# Mutating a nanobody against a VOC family protein

The target is a VOC family protein from Actinomycetota.

Target sequence: MFNRMHHVCIVVKDITAAEKYYESVGIGPWLDYPPLADYVELDVPDLDGFMSTQYRYINIDNMQIQLCQPGPGTPQAKFLAEHGEGVFHLGFEVADCDASEASARADGMEVLMRGRRSDGSGFTYFDTPGAGVVLEIRQSPK

Starting nanobody, numbered sequentially along the chain: QVQLQESGGGLVQPGGSLRLSCAASGTILSRNTNGWYRQAPGKERELVASITGRGRTKYAESVEGRFTISRDNVKNTLYLQMNSLKPEDTAMYYCRDSPNPSWGQGTQVTVSS

In silico complex, binder last:
């Protein structure tokens, strides 16, 4: 399931300042992430923190780069507090998020958070103790 | 359509206990983060306790050690056990299923000396 890399997510303290820096070196323009309110299932450690998190993204060649300014109580906020700014997670495209999540859980991976849209698309983040970065599976909308 | 029905409030003396219930239909509570919120007169609504789909709980500092959030997945019902109640716990209490933006009628808790 971790064989189709989709994106890298960078956690930053100030997303507006990060966008301006990247644009000044030719990485841009940055796009607003789709509304978080589109999720109809949402299992997250801190709901208010999740909904207040800001995201921007850009597609470069066959990859996506995301910027994340996290809301409080989120796994990204914990990362920022403990490690500073940096790459928080790698995202992988899967055909079926629920099936891939079930397989990962059967192999002993622990879910950090997940969201699903009405068509079954969405994301699941996994804990990766001792491995450096969080892994995400995601399914694009149909 | 998602519907959340709060119940179990009432008038109680300081130090007393109440158990609030939130019966849900049109949603499966165990798929989402759920929570109890409260709103006292003239104040903003505040989070009291939350529980994730996998069962992890969080509490507001003012209620930690006194309140317990739980969920019955068979009955699709969220609970708030409130012990050692204080006058400052007096408020209208509401449950929330995280993707649902709507609030129910709530249930009134009044703690009077």
């Amino acid at each position: 399931m971790f064989n189709r890399m989709h994106h890298v997510c960078i956690v930053v303290k100030d997303i507006t300042a990060a966008e301006k820096y990247y644009e000044s070196v030719g990485i841009g323009p940055w796009l607003d992430y789709p509304p978080l309110a589109d999720y109809v299932e949402l299992d997250v450690p801190d709901l208010d923190g999740f909904m207040s998190t800001q995201y921007r993204y850009i597609n470069i060649d066959n990859m996506q780069i995301q910027l994340c300014q996290p809301g409080p109580g989120t796994p990204q906020a914990k990362f920022l507090a403990e490690h500073g700014e940096g790459v928080f997670h790698l995202g992988f495209e899967v055909a079926d998020c629920d099936a891939s999540e079930a397989s990962a859980r059967a192999d002993g991976m622990e879910v950090l958070m997940r969201g699903r849209r009405s068509d079954g698309s969405g994301f699941t983040y996994f804990d990766t103790p001792g491995a450096g970065v969080v892994l995400e599976i995601r399914q694009s909308p149909k | 359509q998602v519907q959340l029905q709060e119940s179990g409030g009432g008038l109680v003396q300081p130090g007393g206990s109440l158990r609030l219930s939130c019966a849900a239909s049109g949603t499966i509570l165990s798929r989402n983060t759920n929570g109890w919120y409260r709103q006292a007169p003239g104040k903003e609504r505040e989070l009291v306790a939350s529980i994730t789909g996998r069962g992890r709980t969080k509490y507001a500092e003012s209620v930690e050690g006194r309140f317990t959030i739980s969920r019955d997945n068979v009955k699709n019902t969220l609970y708030l056990q409130m012990n050692s109640l204080k006058p400052e716990d007096t408020a209208m209490y509401y449950c929330r299923d995280s993707p649902n933006p709507s609030w129910g009628q709530g249930t009134q808790v009044t703690v009077s000396s």

All structures and binding outcomes here are computed predictions, and none has been measured in an assay.

## 1. R31I

Following R31I, the binder is predicted to hold the target far less tightly than the starting design does. In CDR1, R31 forms a salt bridge with E41 on a target strand. Isoleucine has neither the charge nor the reach to replace it, which may explain why the mutant finds no reliable binding pose. The starting design remains the incumbent.

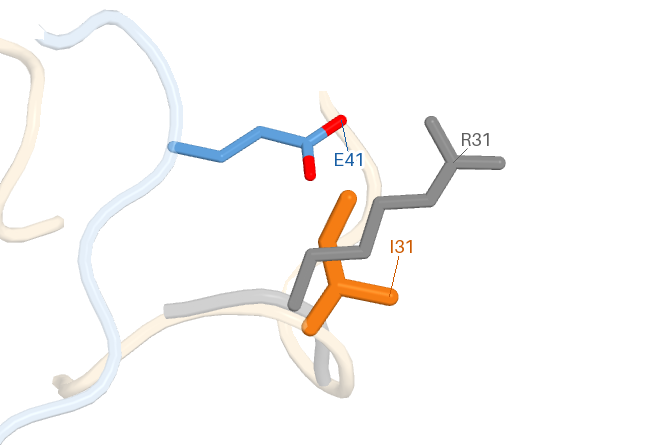
R31I laid onto the earlier pose near target E41, with the old side chain gray, the new one orange and target residues blue. Here and below, any dashes link polar atoms that lie close in one sampled model; the text follows the consensus of the predictions, so the two can differ.

## 2. P99W

With P99W installed, the binder is expected to prove greatly inferior. P99 in CDR3 rests against target V40, a compact hydrophobic pairing, whereas the tryptophan mutant cannot be placed on the target with confidence. The indole may be too bulky for this spot, or the loop may miss the rigidity of proline. The mutation is dropped.

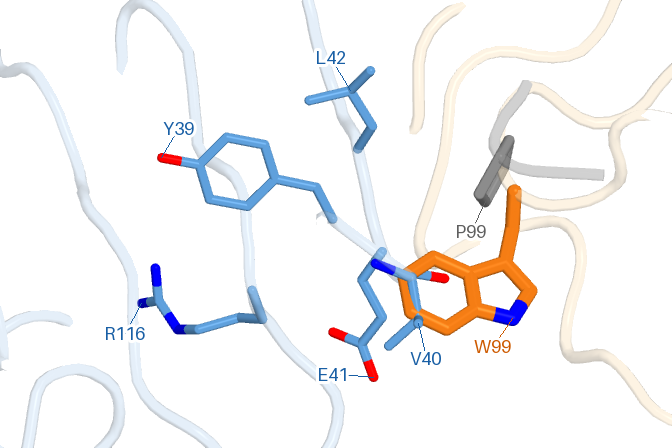
P99W overlaid on the earlier pose, with target Y39, V40, E41 and L42.

## 3. I28D/S98A/P99V/N100T

I28D/S98A/P99V/N100T probably leaves the binder gripping the target much more tightly, according to the prediction. In CDR3, A98 gives up the serine's hydrogen bond to the backbone of target L42 and instead packs against that residue, while still touching target L47. V99 keeps the contact with target V40 and adds E41. Positions 28 in CDR1 and 100 in CDR3 make no lasting contact before or after.

Elsewhere, binder framework residue Y37 now leans on target D48, and binder R31 comes near the like-charged target R114. Small nonpolar side chains plausibly suit the valine and leucines facing CDR3, but no single mutation can take the credit. This mutant becomes the incumbent.

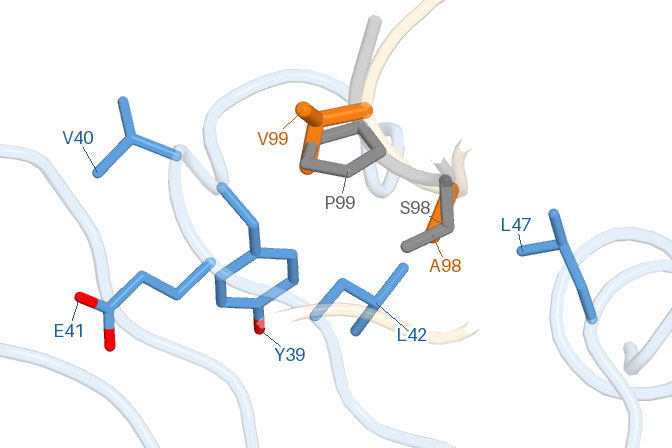
P99V and S98A beside target V40, E41, L42 and L47.

## 4. V99L

Under V99L, predicted affinity for the target goes down sharply. The incumbent's V99 nestles against target V40 and E41, and with leucine the complex has no dependable pose. Both residues are hydrophobic, so shape is the likely issue: proline and valine stay close to the backbone, while leucine and tryptophan extend farther. Valine stays.

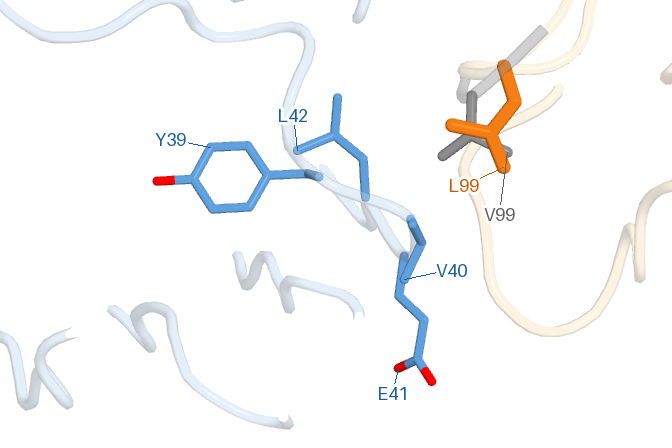
V99L with target Y39, V40, E41 and L42.

## 5. T33Y/G53S/R54I/A98L

Following T33Y/G53S/R54I/A98L, computed affinity decreases greatly relative to the incumbent. In CDR1, T33 pairs backbone to backbone with target L42 and hydrogen-bonds to the backbone of target V44. In CDR2, the G53 backbone bonds to target D43, while R54 forms a salt bridge with D43 and touches target V111. A98 sits against the target leucines.

The mutant enlarges three small residues and removes a charge, and no convincing pose remains. Crowding is plausible, though the four effects cannot be separated. None is kept.

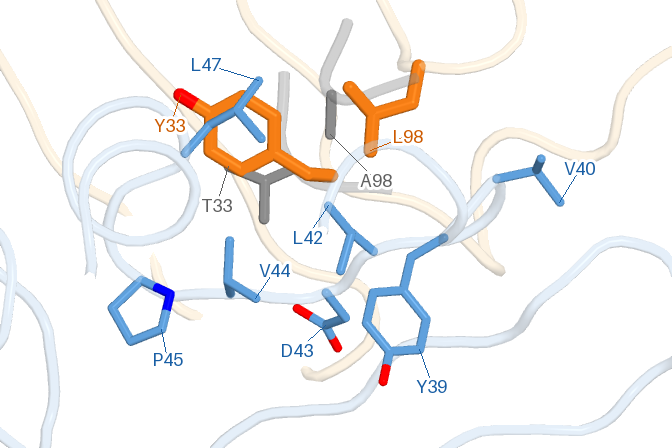
T33Y and A98L amid target V40, L42, D43, V44 and L47.

## 6. R31P/N32D/T52F/V99P

For R31P/N32D/T52F/V99P, predicted affinity is far lower than the incumbent's. Before the change, binder R31 and V99 both lie against target E41, N32 in CDR1 hydrogen-bonds to the backbone of target L42, and T52 in CDR2 only grazes target D43, V44 and P45. Afterwards, the binding pose is uncertain. Removing a positive charge and adding a negative one may be unwelcome beside an acidic strand, but the phenylalanine or the prolines could also contribute. The incumbent stands.

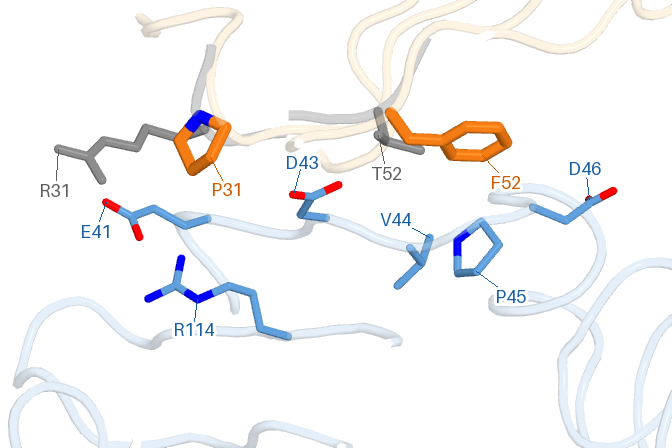
T52F and R31P superimposed on the earlier pose, with target E41, D43, V44, P45 and R114.

## 7. R31L/N32H/R54K/K58N

Following R31L/N32H/R54K/K58N, the binder is expected to bind much more weakly. The mutations replace R31 against target E41, N32 at the target L42 backbone, and two CDR2 salt bridge partners: R54 at target D43 and K58 at target D46. No trustworthy pose emerges. Lysine conserves the charge at 54, but the charges at 31 and 58 vanish, which probably suits this acidic surface poorly. Individual blame is unresolved, and the set is discarded.

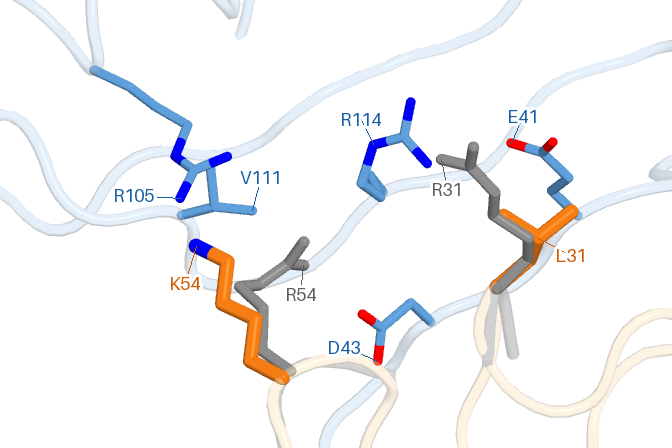
R54K and R31L placed on the earlier pose, with target E41, D43, V111 and R114.

## 8. N32M/T33W/G53H/R54Y

With N32M/T33W/G53H/R54Y installed, the model predicts a far poorer binder. In the incumbent, these four residues make polar contacts along target L42, D43 and V44, many of them through backbone atoms. The mutant has no well-defined position on the target. Backbone hydrogen bonds require close approach, which several bulky side chains together could prevent, and tyrosine cannot form the salt bridge of R54. The incumbent is retained.

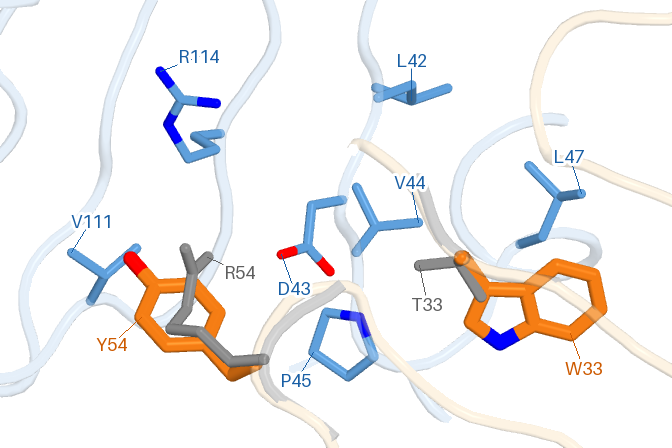
R54Y and T33W overlaid on the earlier pose, with target L42, D43, V44, L47 and V111.

## 9. T100A

T100A likely makes binding much tighter, as modelled. Neither threonine nor alanine at this CDR3 position touches the target consistently. The changes appear elsewhere: binder T33 gains a hydrogen bond to target D43, and binder R54 loses its salt bridge to the same residue. These contacts do not readily explain so large a gain, although an indirect effect on loop shape is possible. T100A is carried forward in the new incumbent.

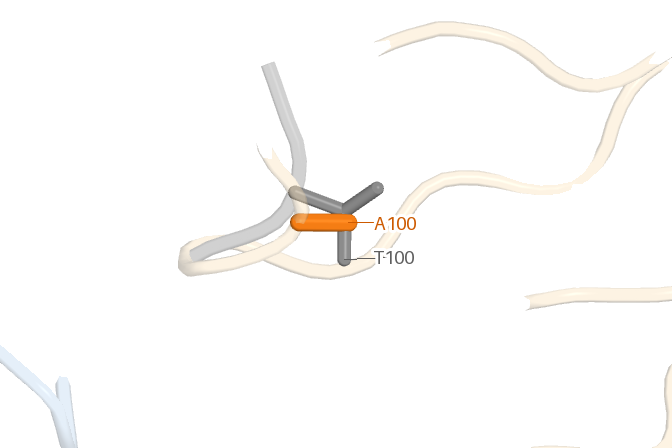
T100A, with no target residue close enough to be drawn.

## 10. R96T

Under R96T, modelled affinity goes down. R96, at the base of CDR3, lies against L47 and forms a salt bridge with D48, both in a target helix. Threonine makes no steady contact, and binder Y37 also stops packing on D48. Arginine seems to serve twice here, offering its aliphatic stem to the leucine and its charged tip to the aspartate. The short, neutral replacement does neither, so R96 stays.

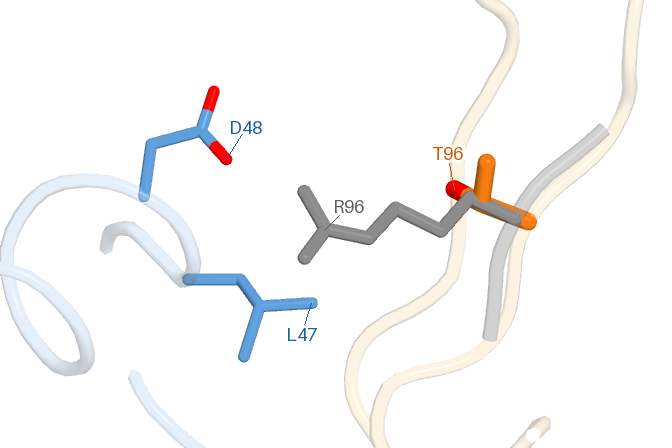
R96T next to target L47 and D48.

## 11. G53L

Relative to the incumbent, predicted affinity decreases steeply following G53L. The hydrogen bond from the G53 backbone to target D43 gives way to a complex with no reliable pose. Glycine permits close approach and backbone angles that other residues resist, and the CDR2 turn may need either property. This would also fit the earlier mutants carrying serine or histidine here. Glycine is kept.

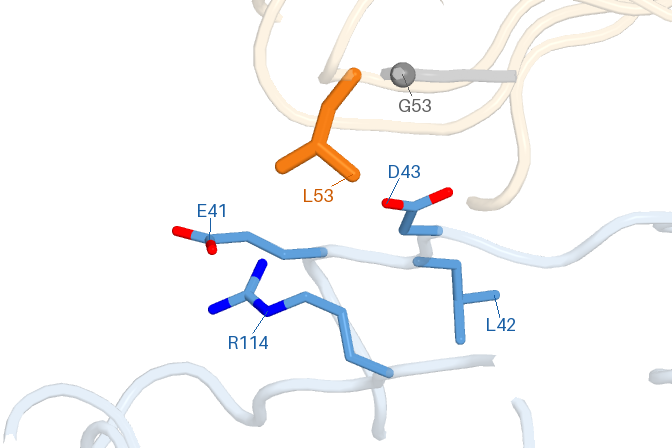
G53L with target E41, L42, D43 and R114.

## 12. N32K

The N32K mutant has much lower computed affinity than the incumbent. N32 hydrogen-bonds to the backbone of target L42, and with lysine the binder no longer settles confidently on the target. Extra positive charge might seem suitable near target E41 and D43, but this position appears to need the length and hydrogen-bonding geometry of the asparagine amide. The mutation is set aside.

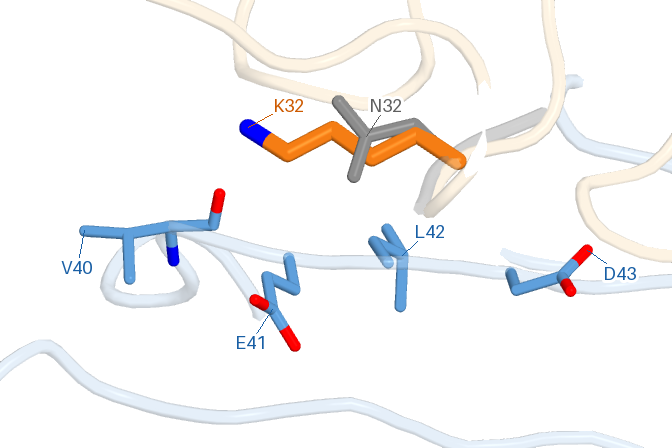
N32K laid onto the earlier pose, with target V40, E41, L42 and D43.

## 13. T33Y

Following T33Y, binding is predicted to be far weaker. T33 now hydrogen-bonds to target D43 as well as to the backbones of target L42 and V44, while the tyrosine mutant yields no credible pose. Its hydroxyl sits at the end of a large ring, presumably too far out to replace that of threonine. One mutation from mutant 5 is thus enough for a large predicted loss on this background. The incumbent is unchanged.

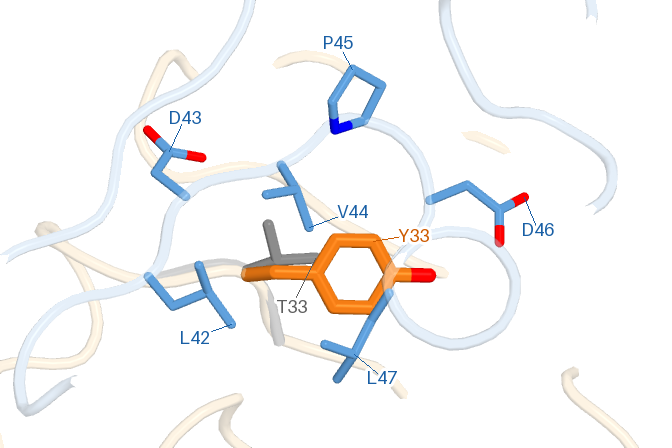
T33Y superimposed on the earlier pose, with target L42 through L47.

## 14. T33S

With T33S installed, the binder is predicted to be inferior to the incumbent. Serine preserves the backbone pairing with target L42 and the bond to the backbone of target V44, but the bond to target D43 disappears. A small hydroxyl-bearing residue therefore seems sufficient to keep the pose, while the methyl group of threonine may steady the local geometry. T33 remains.

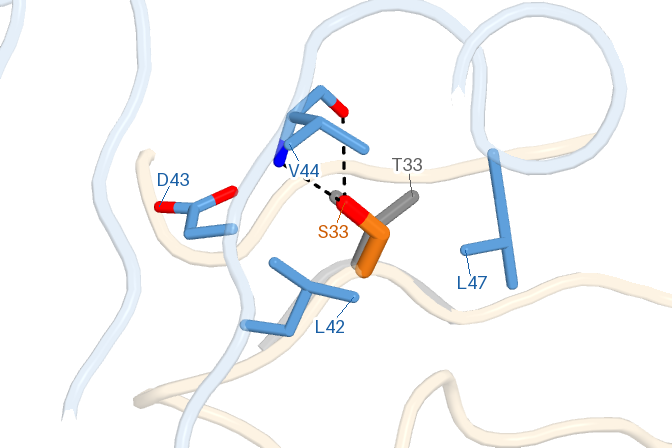
T33S beside target L42, D43, V44 and L47.

## 15. T27N/N32I/G53S/V99L

By prediction, T27N/N32I/G53S/V99L probably leaves the binder attached far less tightly. T27 in CDR1 only brushes target V40, whereas N32 and G53 hydrogen-bond to the target strand and V99 packs against it. The mutant has no secure pose. V99L was already damaging alone, and isoleucine lacks the amide of N32, so the result says little about T27N or G53S. None is carried forward.

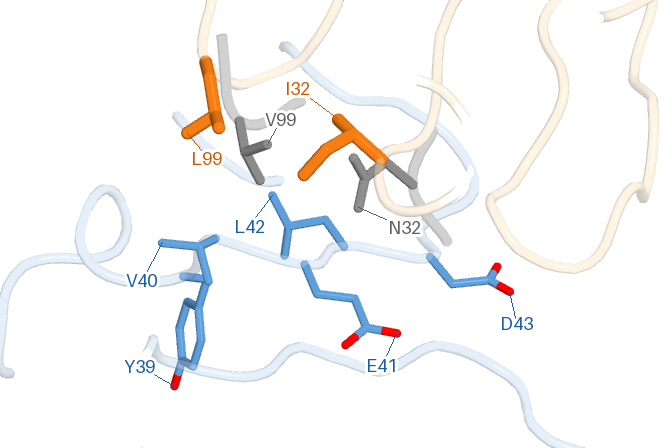
V99L and N32I with target Y39 through D43.

## 16. T33R

Under T33R, expected affinity drops a long way. Arginine could in principle pair with target D43 or D46, but it displaces a threonine bonded closely to target L42, D43 and V44, and no firm pose is found. As with tyrosine, the side chain probably needs more room than the backbone pairing allows, whatever its charge. The incumbent holds.

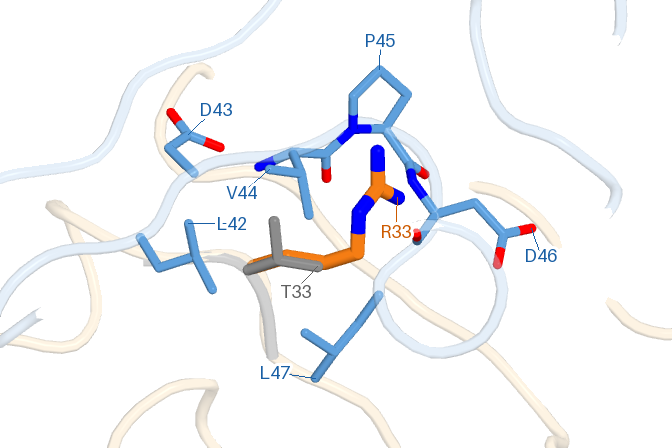
T33R placed on the earlier pose, with target L42 through L47.

## 17. R31K/N32T/G53P/R96K

Following R31K/N32T/G53P/R96K, predicted affinity decreases greatly against the incumbent. A pose survives, but its contacts are rearranged. K31 touches target E41 without the arginine's salt bridge and gains a backbone bond to target L42. T32 and P53 trade hydrogen bonds for packing, T32 on target E41 and L42, and P53 on target D43. K96 leaves target L47 and D48 for M51.

Binder T33 loses its bond to target D43 while gaining packing on V44 and L47, and binder Y37 also reaches L47. Binder A98 and V99 lose target L47 and V40, respectively. The new packing apparently cannot repay these losses, and conserving charge does not preserve the salt bridges in this combination. All four mutations are dropped.

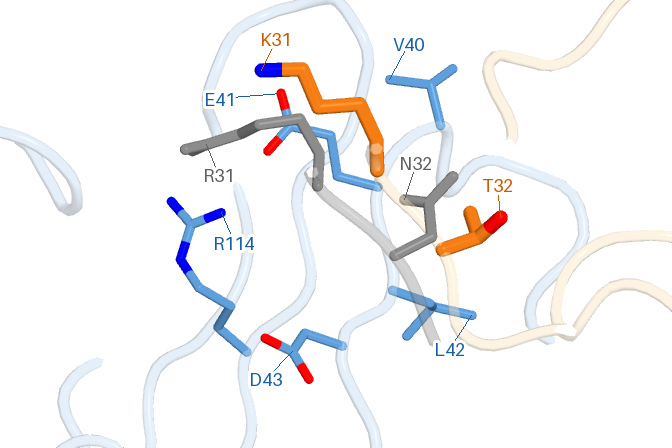
R31K and N32T near target E41, L42, D43 and R114.

## 18. N32L/T33L/G53V/A98G

For N32L/T33L/G53V/A98G, modelled affinity is much lower than the incumbent's. Hydrophobic side chains replace three residues that hydrogen-bond to target L42, D43 and V44, and glycine removes the methyl group that A98 sets against target L42 and L47. The mutant lacks a reliable pose. Lost polar groups and added bulk are both plausible causes, with no single mutation isolated. The incumbent stays.

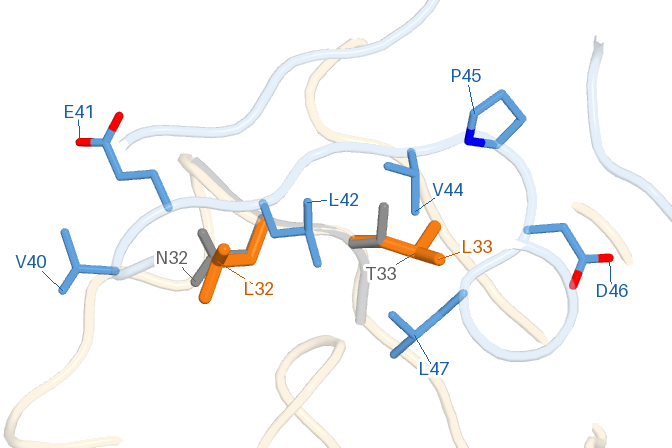
T33L and N32L overlaid on the earlier pose, with target E41, L42, V44 and L47.

## What the target wants

The best design is mutant 9, which differs from the start by I28D/S98A/P99V/N100A. It is predicted to bind far better than the starting nanobody, with a confidently modelled interface.

Final sequence: QVQLQESGGGLVQPGGSLRLSCAASGTDLSRNTNGWYRQAPGKERELVASITGRGRTKYAESVEGRFTISRDNVKNTLYLQMNSLKPEDTAMYYCRDAVAPSWGQGTQVTVSS

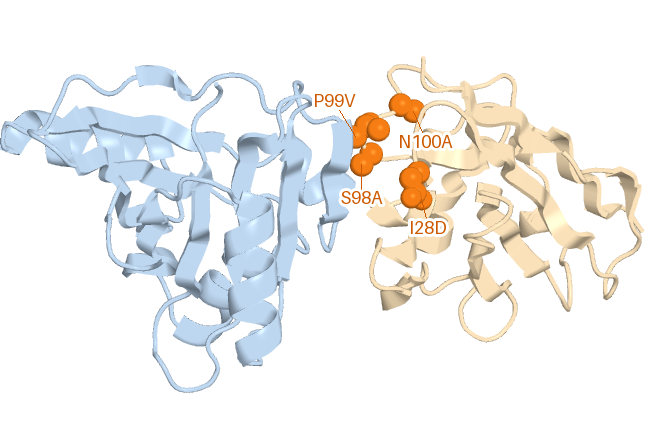
The whole final complex, with the target pale blue, the binder pale orange and side chains that differ from the start as orange spheres.

The predictions favor a close, hydrogen-bonded fit along the target strand from V40 to V44. On the binder, that means asparagine at 32, threonine at 33 and glycine at 53. Serine at 33 keeps the pose, but at a cost.

Around this core, they favor long, positively charged side chains facing the target's acids: R31 at E41, R96 at D48 and K58 at D46, although K58 is never changed alone. Binder Y37 adds packing and a hydrogen bond at target D48. The salt bridge from binder R54 appears dispensable, since the best design lacks it and leaves R54 near the like-charged target R105.

In CDR3, the predictions favor compact nonpolar residues, with A98 against target L42 and L47, and V99 against target V40 and E41. These two arrive together with other mutations, so their separate contributions are unknown. Alanine is strongly preferred to threonine at 100, despite making no steady contact.

The changes to avoid, on these predictions, are bulky or long side chains at 32, 33, 53 and 99, and neutral replacements for the arginines at 31 and 96.